The target is the dinitrogenase iron-molybdenum cofactor biosynthesis domain-containing protein from Acidilobus, and the binder is a minibinder of 89 residues. The site poses a mixed chemical problem. An exposed strand offers backbone groups that want hydrogen-bonding partners, and beside it lies a greasy surface of valine, leucine and isoleucine with an aromatic ring at its rim. Around these sit acids, a lysine and several polar side chains. A good binder must pair with the strand, cover the grease and avoid stranding charge where nothing answers it.

Target sequence: MRIAIFYGGQDFALQPLSRAEVLGIIDEEQKVVEQYENPAPEMGSQAAIEGLIELGAKAVIVRDDTLSQSEYKALKGQVKFMPTQLGNLYDVLEHLEEVKQGAKDQLEGLEQGESAQQES

Starting binder sequence: NKRKVRVRAPAESEKDLLRVALEAAEEIAAEMPPDEELVEATIFVDVGDKVYRFRVEIERYRGPGGKRRSLKIRIPLEPELVSEEEEEQ

Structure prediction before any mutation:
Amino acid sequence: MRIAIFYGGQDFALQPLSRAEVLGIIDEEQKVVEQYENPAPEMGSQAAIEGLIELGAKAVIVRDDTLSQSEYKALKGQVKFMPTQLGNLYDVLEHLEEVKQGAKDQLEGLEQGESAQQES
Amino acid sequence: NKRKVRVRAPAESEKDLLRVALEAAEEIAAEMPPDEELVEATIFVDVGDKVYRFRVEIERYRGPGGKRRSLKIRIPLEPELVSEEEEEQ
Repeated sequence: MRIAIFYGGQDFALQPLSRAEVLGIIDEEQKVVEQYENPAPEMGSQAAIEGLIELGAKAVIVRDDTLSQSEYKALKGQVKFMPTQLGNLYDVLEHLEEVKQGAKDQLEGLEQGESAQQES
Repeated sequence: NKRKVRVRAPAESEKDLLRVALEAAEEIAAEMPPDEELVEATIFVDVGDKVYRFRVEIERYRGPGGKRRSLKIRIPLEPELVSEEEEEQ
């Protein structure tokens, strides 16, 4: 499975999708990390979202509160979300199986705006 | 045409291997001239008496969203432990 992750800096800290220096892809089958320049800082978050999908990511690792509503709506249904409180690429890689076990199709904190008119 | 680069760096422990290798790969990428399309880097990381090897590819590609001039670094999650014979060319 290919998993998107956003990070940067000298400590490879996880960063919000909109500001991260790096769009990373963890490829579990090939046992590699592919590191790409994140287009979002220059071209906006939609470019990064389209990019990670084009790169074949089926999941995205996110820190709590780092996605906007518009980013979440664009990703929902396209990828699974893997929330984490881990702080950097290496901690994620060390605990990758635990991070994967938390994969979900939706993020509860972001659903309020999307489902406000549904089924009442 | 591809360029081959060999670099060597120390690490304090085996849990630092990927970090040291990726830092070295980013330094190589930062110095790539704009007309260079591919570098094959062999990164040796020393931990005490052991030497580990990462075989890394750095190439230009159309980035996410169709941009040119982006760089891709592809690095193995696990290195190879090098024997003394292989350490010398």

Whether a mutation strengthens, weakens or preserves binding is judged by computation, as are the structures themselves; nothing here is measured.

In the starting model, three binder residues on strand 4 and the loop after it, I73, I75 and L77, form backbone hydrogen bonds with the target's Q35, V33 and K31. L77 also covers the target's V32, V33 and L93. The binder's helix 1 lies across the target's F12 and Y90, while Y61, P64, K67 and K72 reach towards Y36, L55, M43 and E34. This is the first incumbent, and each design below mutates whichever incumbent stands at the time.

The first design carries E to T at position 26 and L to M at position 77. In the incumbent, E26 on helix 1 packs against the target's F12 and hydrogen-bonds to Q35, and L77 rests on K31, V32, V33 and L93. The pair of mutations is expected to leave affinity for the target intact, so the incumbent stays. T26 makes only slight contact with F12 and Q35, whereas M77 keeps its backbone bond and most of its packing, losing L93. Methionine is about as greasy as leucine, which probably explains why the loop still suits the site.

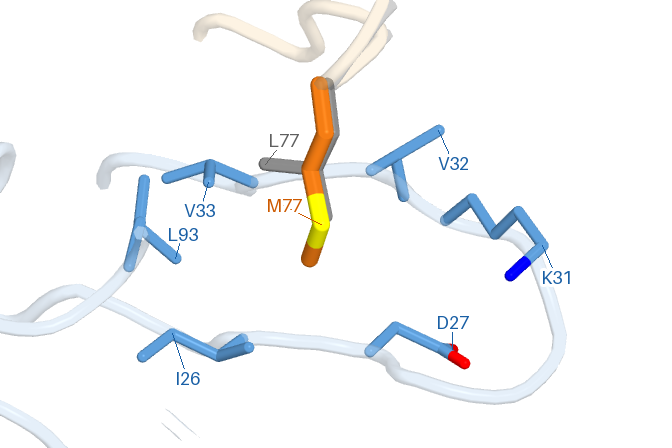
L to M at position 77, with the old side chain in gray, the new one in orange and the target's I26, D27, K31, V32, V33 and L93 in blue. Dashes in these pictures mark polar contacts in a single prediction; the discussion ignores those that don't recur across predictions.

The next design combines E to R at position 23, E to W at position 26, I to Y at position 73 and I to V at position 75. E23 packs on the target's F12, as does E26, which also bonds to Q35. I73 and I75 pair through their backbones with Q35 and V33, and I75 packs on V33 too. The predicted affinity flag is down, and steeply; the incumbent stays. The strand pairing survives, and Y73 even packs on Q35, but V75 no longer covers V33. W26 leaves F12 and Q35 and merely grazes V22. The bulky indole may simply not fit where the glutamate sat, though four mutations together cannot assign the blame.

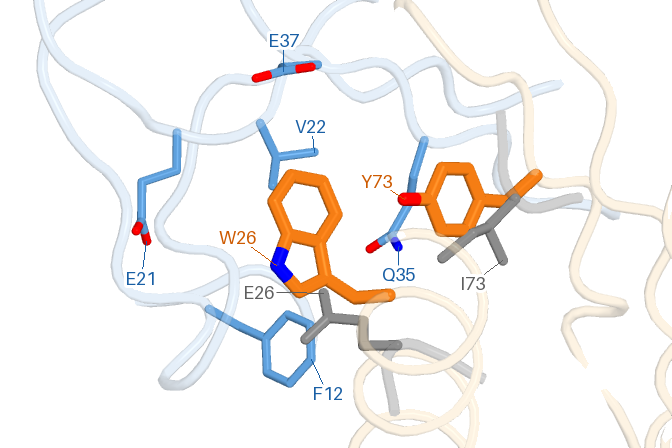
E to W at position 26 and I to Y at position 73, with the target's F12, E21, V22, Q35 and E37.

From the same incumbent comes a design with E to D at position 23, Y to F at position 61, K to V at position 72 and L to S at position 77. E23 packs on F12, Y61 on Y36, and K72 on E34 and Y36; L77 covers the greasy patch. Together these mutations are predicted to render the binder less potent at binding the target, and they are dropped. F61 and V72 keep their neighbors, but D23 loses F12. S77 adds a side-chain hydrogen bond to the backbone of K31 while giving up V32 and V33. A small polar serine probably covers this patch too poorly, and the extra hydrogen bond does not appear to make up for it.

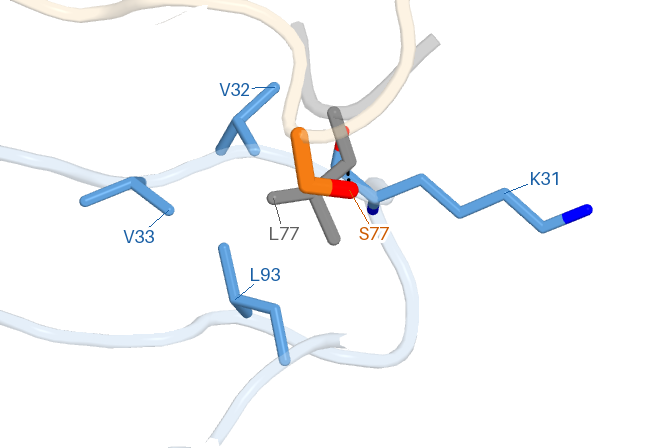
L to S at position 77, with the target's K31, V32, V33 and L93.

Two helix mutations follow: R to Q at position 19 and E to S at position 23. R19 packs on the target's Y90 and E23 on F12. The double mutant is expected to leave affinity for the target intact, and the incumbent is unchanged. Q19 packs on both F12 and Y90 and hydrogen-bonds to the backbone of Y90, while S23 only brushes F12 and the neighboring L18 loses Y90. The gains at Q19 may offset the losses beside it.

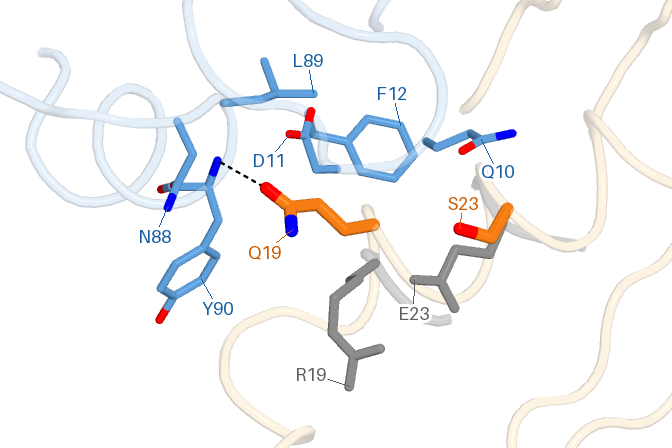
R to Q at position 19 and E to S at position 23, with the target's Q10, D11, F12, N88, L89 and Y90.

The next design puts acids on the pairing strand and its loop: I to E at position 73 and L to D at position 77. I73 contributes a backbone hydrogen bond with Q35; L77 contributes one with K31 plus its greasy packing. For this pair the predicted affinity call is strongly down, and neither mutation is kept. Both backbone bonds persist, and E73 adds a side-chain bond to Q35. D77, however, touches only K31 and abandons V32, V33 and L93. A charged carboxylate is a poor match for that hydrophobic patch, which is a likely reason for at least part of the loss.

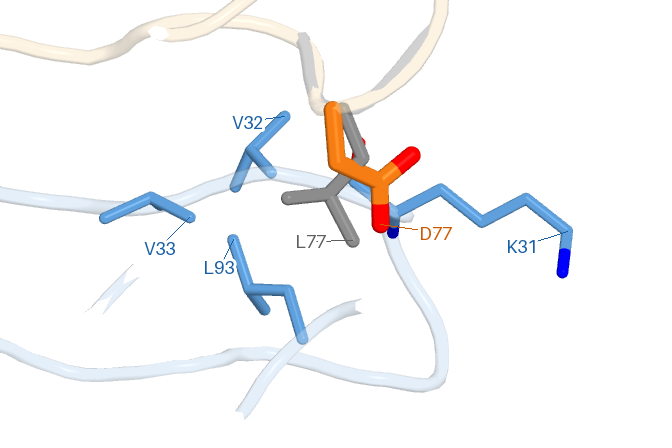
L to D at position 77, with the target's K31, V32, V33 and L93.

Now L to M at position 18, E to K at position 26, I to L at position 73 and L to W at position 77 are tried together. L18 packs on Y90, E26 on F12 with a bond to Q35, and I73 and L77 hold their places in the strand pairing. The combination is modelled as making the binder less potent at binding the target, so the incumbent remains. Yet M18 reaches V33 and L93 as well as Y90, and W77 spreads over I26, D27 and L96 in addition to the old patch. K26 exchanges F12 and Q35 for hydrogen bonds to Q10 and the backbone of G9. The wider contact does not explain the drop, and the bundle does not show which mutation is at fault.

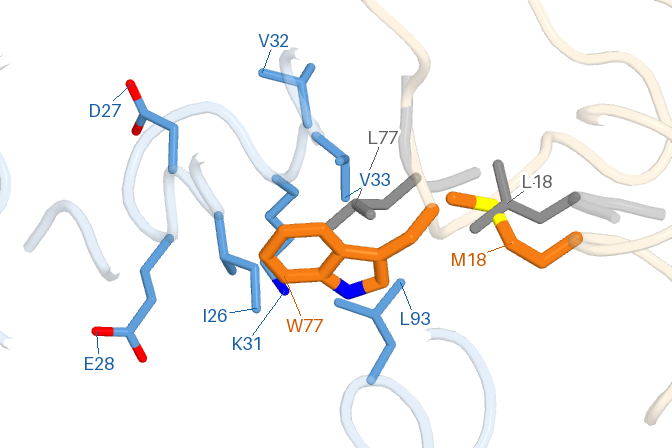
L to W at position 77 and L to M at position 18, with the target's I26, D27, E28, K31, V32, V33 and L93.

Another set of four joins L to H at position 18, Y to A at position 61, S to D at position 70 and R to K at position 74. L18 packs on Y90 and Y61 on Y36; S70 lies near E37; R74 hydrogen-bonds to Q30 and packs on V32. These mutations are expected to lower affinity for the target, and none is carried forward. H18 shifts to L93, A61 touches nothing steadily, and K74 trades Q30 and V32 for E34. D70 bonds to the backbone of E37 but also sits close to that residue's negative charge. Repulsion between the two acids is one plausible cost among several.

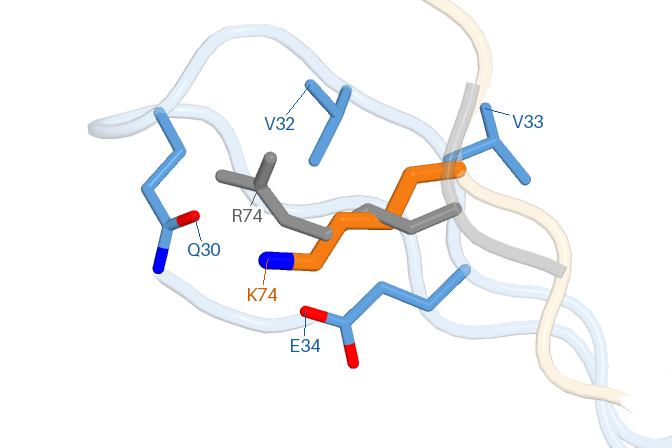
R to K at position 74, with the target's Q30, V32, V33 and E34.

The following design, still built on the starting sequence, has L to F at position 18, A to L at position 24, P to L at position 64 and L to Y at position 77. L18 packs on Y90, A24 has no steady target contact, P64 packs on G51 and L55, and L77 covers its usual patch. The affinity flag is predicted to be up, and all four mutations enter the new incumbent. F18 now packs on V33, L89, Y90 and L93. L64 reaches Y36 and P39 while keeping L55, and Y77 gains I26 but gives up V33. L24 still touches nothing on the target. Larger hydrophobic and aromatic side chains probably cover the greasy surface better, though the credit belongs to the set and cannot be divided.

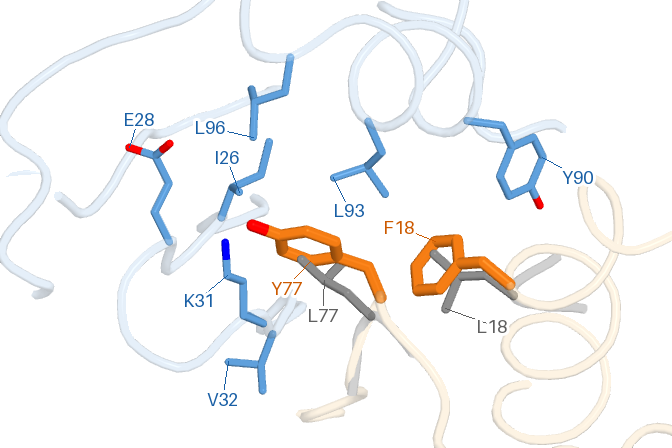
L to Y at position 77 and L to F at position 18, with the target's I26, E28, K31, V32, Y90, L93 and L96.

On this new background come E to Q at position 26 and S to T at position 70. E26 packs on F12 and bonds to Q35, and S70 now hydrogen-bonds to E37. The mutations are predicted to render the binder neither more nor less potent at binding the target; the incumbent holds. Q26 keeps both old contacts and adds a hydrogen bond to the backbone of G9, while T70 packs on E37 without the bond. Glutamine is close to glutamate in size and still polar, so it can plausibly do the same work uncharged.

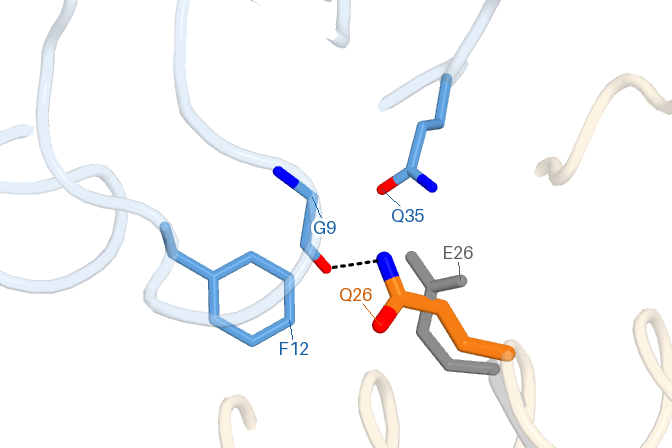
E to Q at position 26, with the target's G9, F12 and Q35.

Next, E to P at position 26, S to L at position 70, R to K at position 74 and E to D at position 78 are made together. E26 and S70 have the contacts just described, R74 bonds to Q30 and packs on V32, and E78 packs on K31. The design is expected to lower affinity for the target severely, and it is set aside. K74 keeps both of R74's contacts, and D78 forms a salt bridge with K31. By contrast, P26 hardly meets Q35 and L70 meets nothing. Proline commonly disturbs helices, so position 26 is a reasonable suspect, but not a proven one.

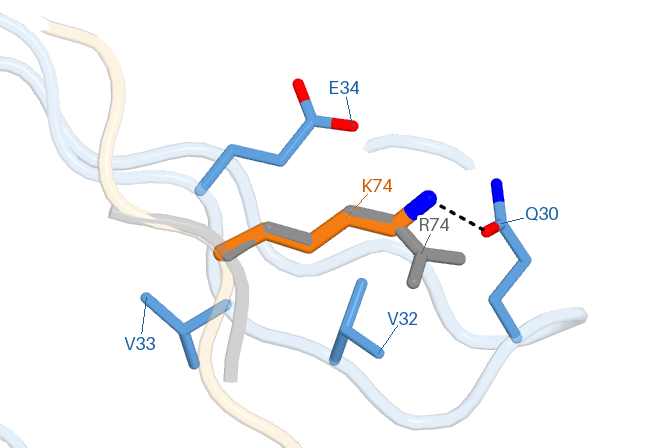
R to K at position 74, with the target's Q30, V32, V33 and E34.

V to A at position 56 and Y to I at position 61 are the next pair. V56 has no steady target contact; Y61 packs on Y36 and hydrogen-bonds to the backbone of E37. The predicted affinity flag is up, and both mutations join the incumbent. I61 still packs on Y36 but cannot make the tyrosine's side-chain bond, A56 touches nothing on the target, and I75 loses its packing on V33 while keeping its backbone bond. The contacts alone do not explain the improvement, nor do they separate the two mutations.

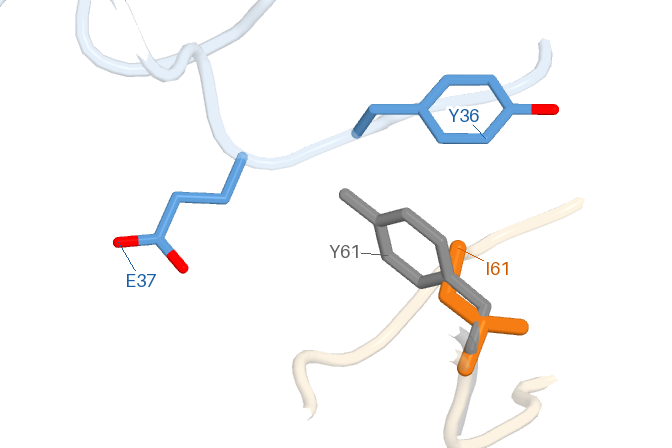
Y to I at position 61, with the target's Y36 and E37.

Against this incumbent stands a design with F to H at position 18, K to R at position 67, L to M at position 71 and R to M at position 74. F18 packs on V33, L89 and L93. K67 forms salt bridges with E37 and E42 and packs on P39 and M43, L71 lies lightly against Q35 and E37, and R74 keeps Q30 and V32. The four are modelled as rendering the binder less potent at binding the target, so they are not kept. R67 retains both salt bridges but leaves P39, M71 still makes only light contact, and M74 loses the bond to Q30. H18 holds only L93; its more polar ring probably suits the greasy pocket less well than phenylalanine.

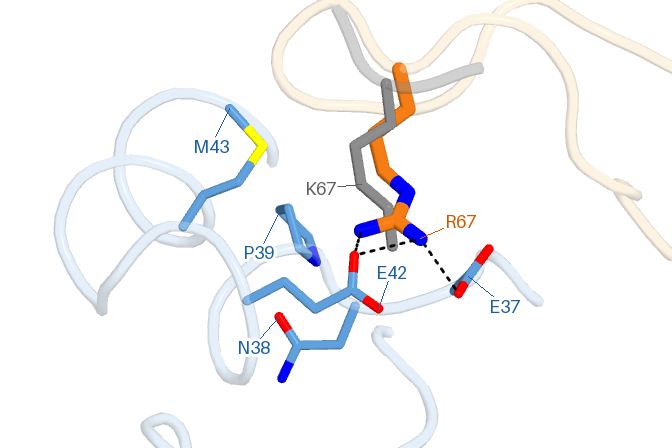
K to R at position 67, with the target's E37, N38, P39, E42 and M43.

L to M at position 22, E to P at position 26, L to Q at position 71 and I to R at position 75 form another set. L22 packs on F12, E26 on F12 with its bond to Q35, L71 has light contact, and I75 pairs by its backbone with V33. This design is expected to lower affinity for the target by a large margin, and the incumbent stays. M22 gains L89 and Y90, and R75 keeps its pairing and bonds to Q35, but P26 has no steady contact and F18 loses V33. Proline's poor fit within a helix is again a candidate cause, with the other mutations unresolved.

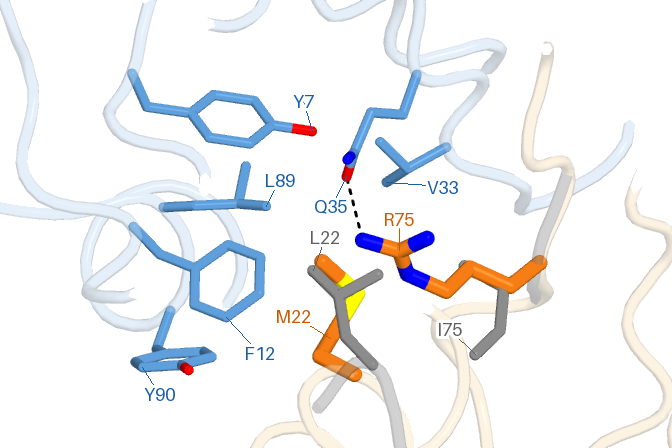
L to M at position 22 and I to R at position 75, with the target's Y7, F12, V33, Q35, L89 and Y90.

The next two mutations are V to I at position 20 and E to Q at position 26. V20 has no steady target contact, and E26 has its familiar F12 and Q35. The predicted affinity flag is flat, and nothing is carried forward. I20 remains clear of the target; Q26 preserves the old contacts, packs on Q35 and bonds to the backbone of G9. Conserved size and polarity at position 26 probably account for the even result.

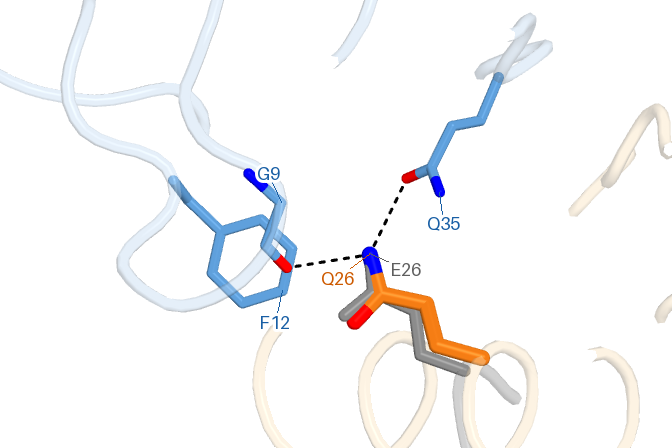
E to Q at position 26, with the target's G9, F12 and Q35.

Glutamine then replaces glutamate twice, E to Q at positions 23 and 26. E23 packs on F12, alongside E26 with its bond to Q35. The double mutant is predicted to be neither more nor less potent at binding the target, and the incumbent remains. Q23 still packs on F12, and Q26 again adds the backbone of G9. Removing two negative charges seems to cost little here, perhaps because neither acid has a salt bridge to the target.

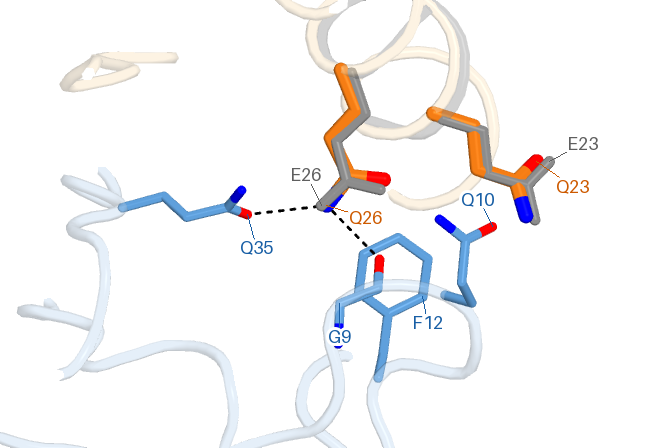
E to Q at positions 26 and 23, with the target's G9, Q10, F12 and Q35.

A further design has E to Q at position 23, E to L at position 26, I to L at position 73 and E to I at position 78. The two helix acids pack on F12, I73 pairs with Q35, and E78 packs on K31. The set is expected to leave affinity for the target intact, and the incumbent is retained. L26 gives up the bond to Q35 but keeps F12, L73 keeps its backbone bond, and I78 keeps K31, although Q23 loses F12. Leucine's greasy side chain may make up at F12 for what it cannot offer Q35.

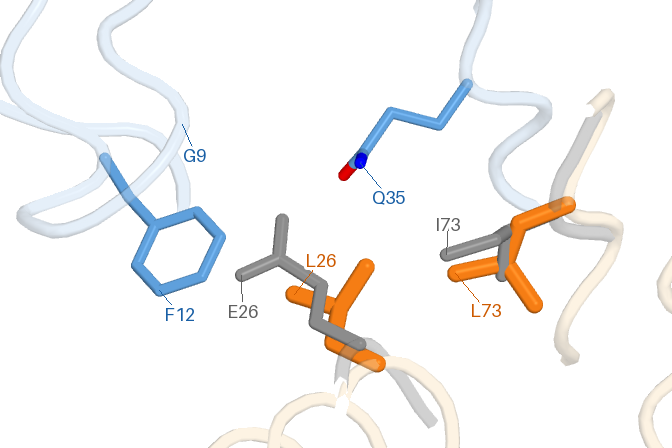
I to L at position 73 and E to L at position 26, with the target's G9, F12 and Q35.

F to A at position 18, K to W at position 72, I to L at position 73 and I to A at position 75 are combined next. F18 packs on V33, L89 and L93, K72 on E34 and Y36, and I73 and I75 supply two of the backbone bonds to the target's strand. The predicted affinity flag is sharply down, and the incumbent is kept. A18 barely reaches Y90, W72 loses E34, and both backbone bonds, at positions 73 and 75, disappear. Losing strand pairing along with hydrophobic cover is a likely explanation, though no single mutation can be held responsible.

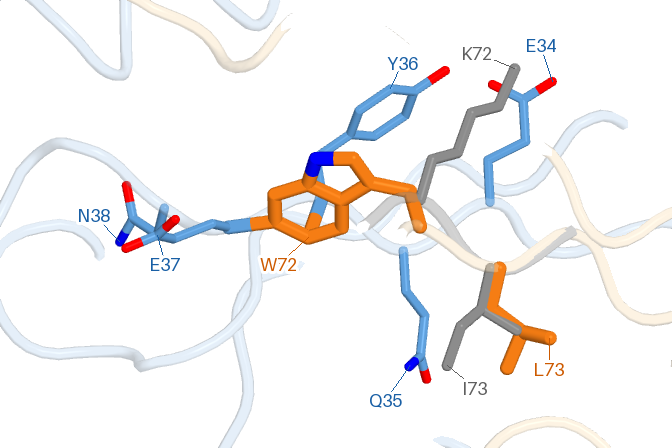
K to W at position 72 and I to L at position 73, with the target's E34, Q35, Y36, E37 and N38.

The design that follows takes E to Q at position 26, E to R at position 57, I to L at position 61 and K to S at position 67. E26 has F12 and Q35, E57 has no steady target contact, I61 packs on Y36, and K67 has its salt bridges with E37 and E42 and its packing on P39 and M43. The mutations are predicted to render the binder neither more nor less potent at binding the target, so they are not adopted. Q26 behaves as before, R57 stays clear of the target, and both L61 and S67 lose their steady contacts. Those losses would suggest a penalty, and the contacts do not show why none is predicted.

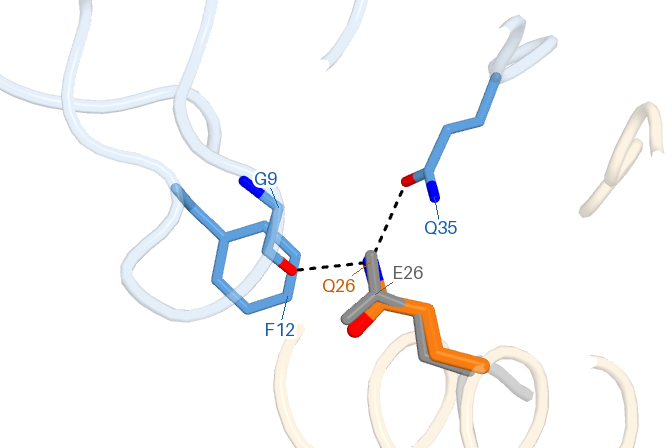
E to Q at position 26, with the target's G9, F12 and Q35.

The trials close with the incumbent set by V56A and Y61I as the overall best. It also carries L18F, A24L, P64L and L77Y, and it is predicted to bind better than the starting design.

Final binder sequence: NKRKVRVRAPAESEKDLFRVALELAEEIAAEMPPDEELVEATIFVDVGDKVYRFRAEIERIRGLGGKRRSLKIRIPYEPELVSEEEEEQ

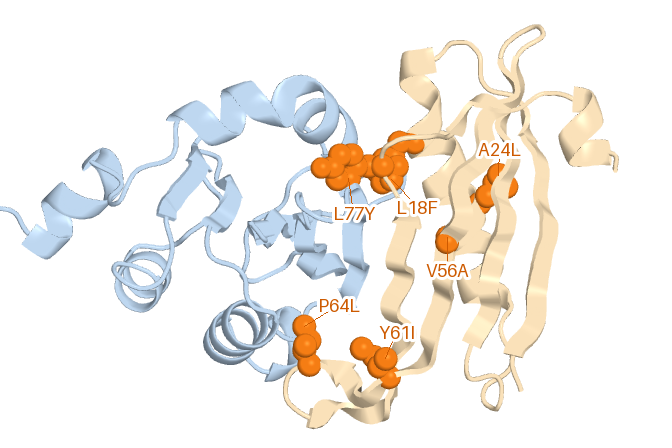
The whole final complex, with the target in pale blue, the binder in pale orange and the side chains that differ from the start as orange spheres.

What this target wants, as far as the predictions go, is a paired strand flanked by grease. The binder's positions 73, 75 and 77 supply backbone bonds to Q35, V33 and K31. Isoleucine is the safest choice at 73 and 75: every design that replaces I75 is predicted to be far worse, though always in company, while leucine at 73 appears in both neutral and losing sets. At position 77 the predictions favor a hydrophobic or aromatic side chain that can cover V32 and L93. Tyrosine belongs to the best design and methionine is tolerated, whereas serine and aspartate appear only in losing sets. Tryptophan does too, despite its broad contact, so size alone is no guide.

Position 18 favors phenylalanine against V33, L89 and L93; histidine and alanine there accompany losses. Position 26 needs to meet F12, and preferably Q35. Glutamate and glutamine serve equally well, threonine and leucine pass, and proline and tryptophan are best avoided. Position 23 tolerates serine and glutamine. Leucine at 64 and isoleucine at 61 both lean on Y36 and came in with improvements, but neither was tested alone.

Among the polar positions, arginine at 74 is worth keeping for Q30 and V32, since every set that replaces it is predicted to be worse. Lysine at 72 is likewise the prudent choice beside E34 and Y36. Lysine at 67 makes salt bridges with E37 and E42, yet serine there carries no predicted penalty, so those bridges may matter less than they appear. At 70 a small hydroxyl side chain is accepted, while an acid facing E37 is a doubtful choice. Above all, the predictions advise against putting charge on the greasy patch or giving up the strand pairing.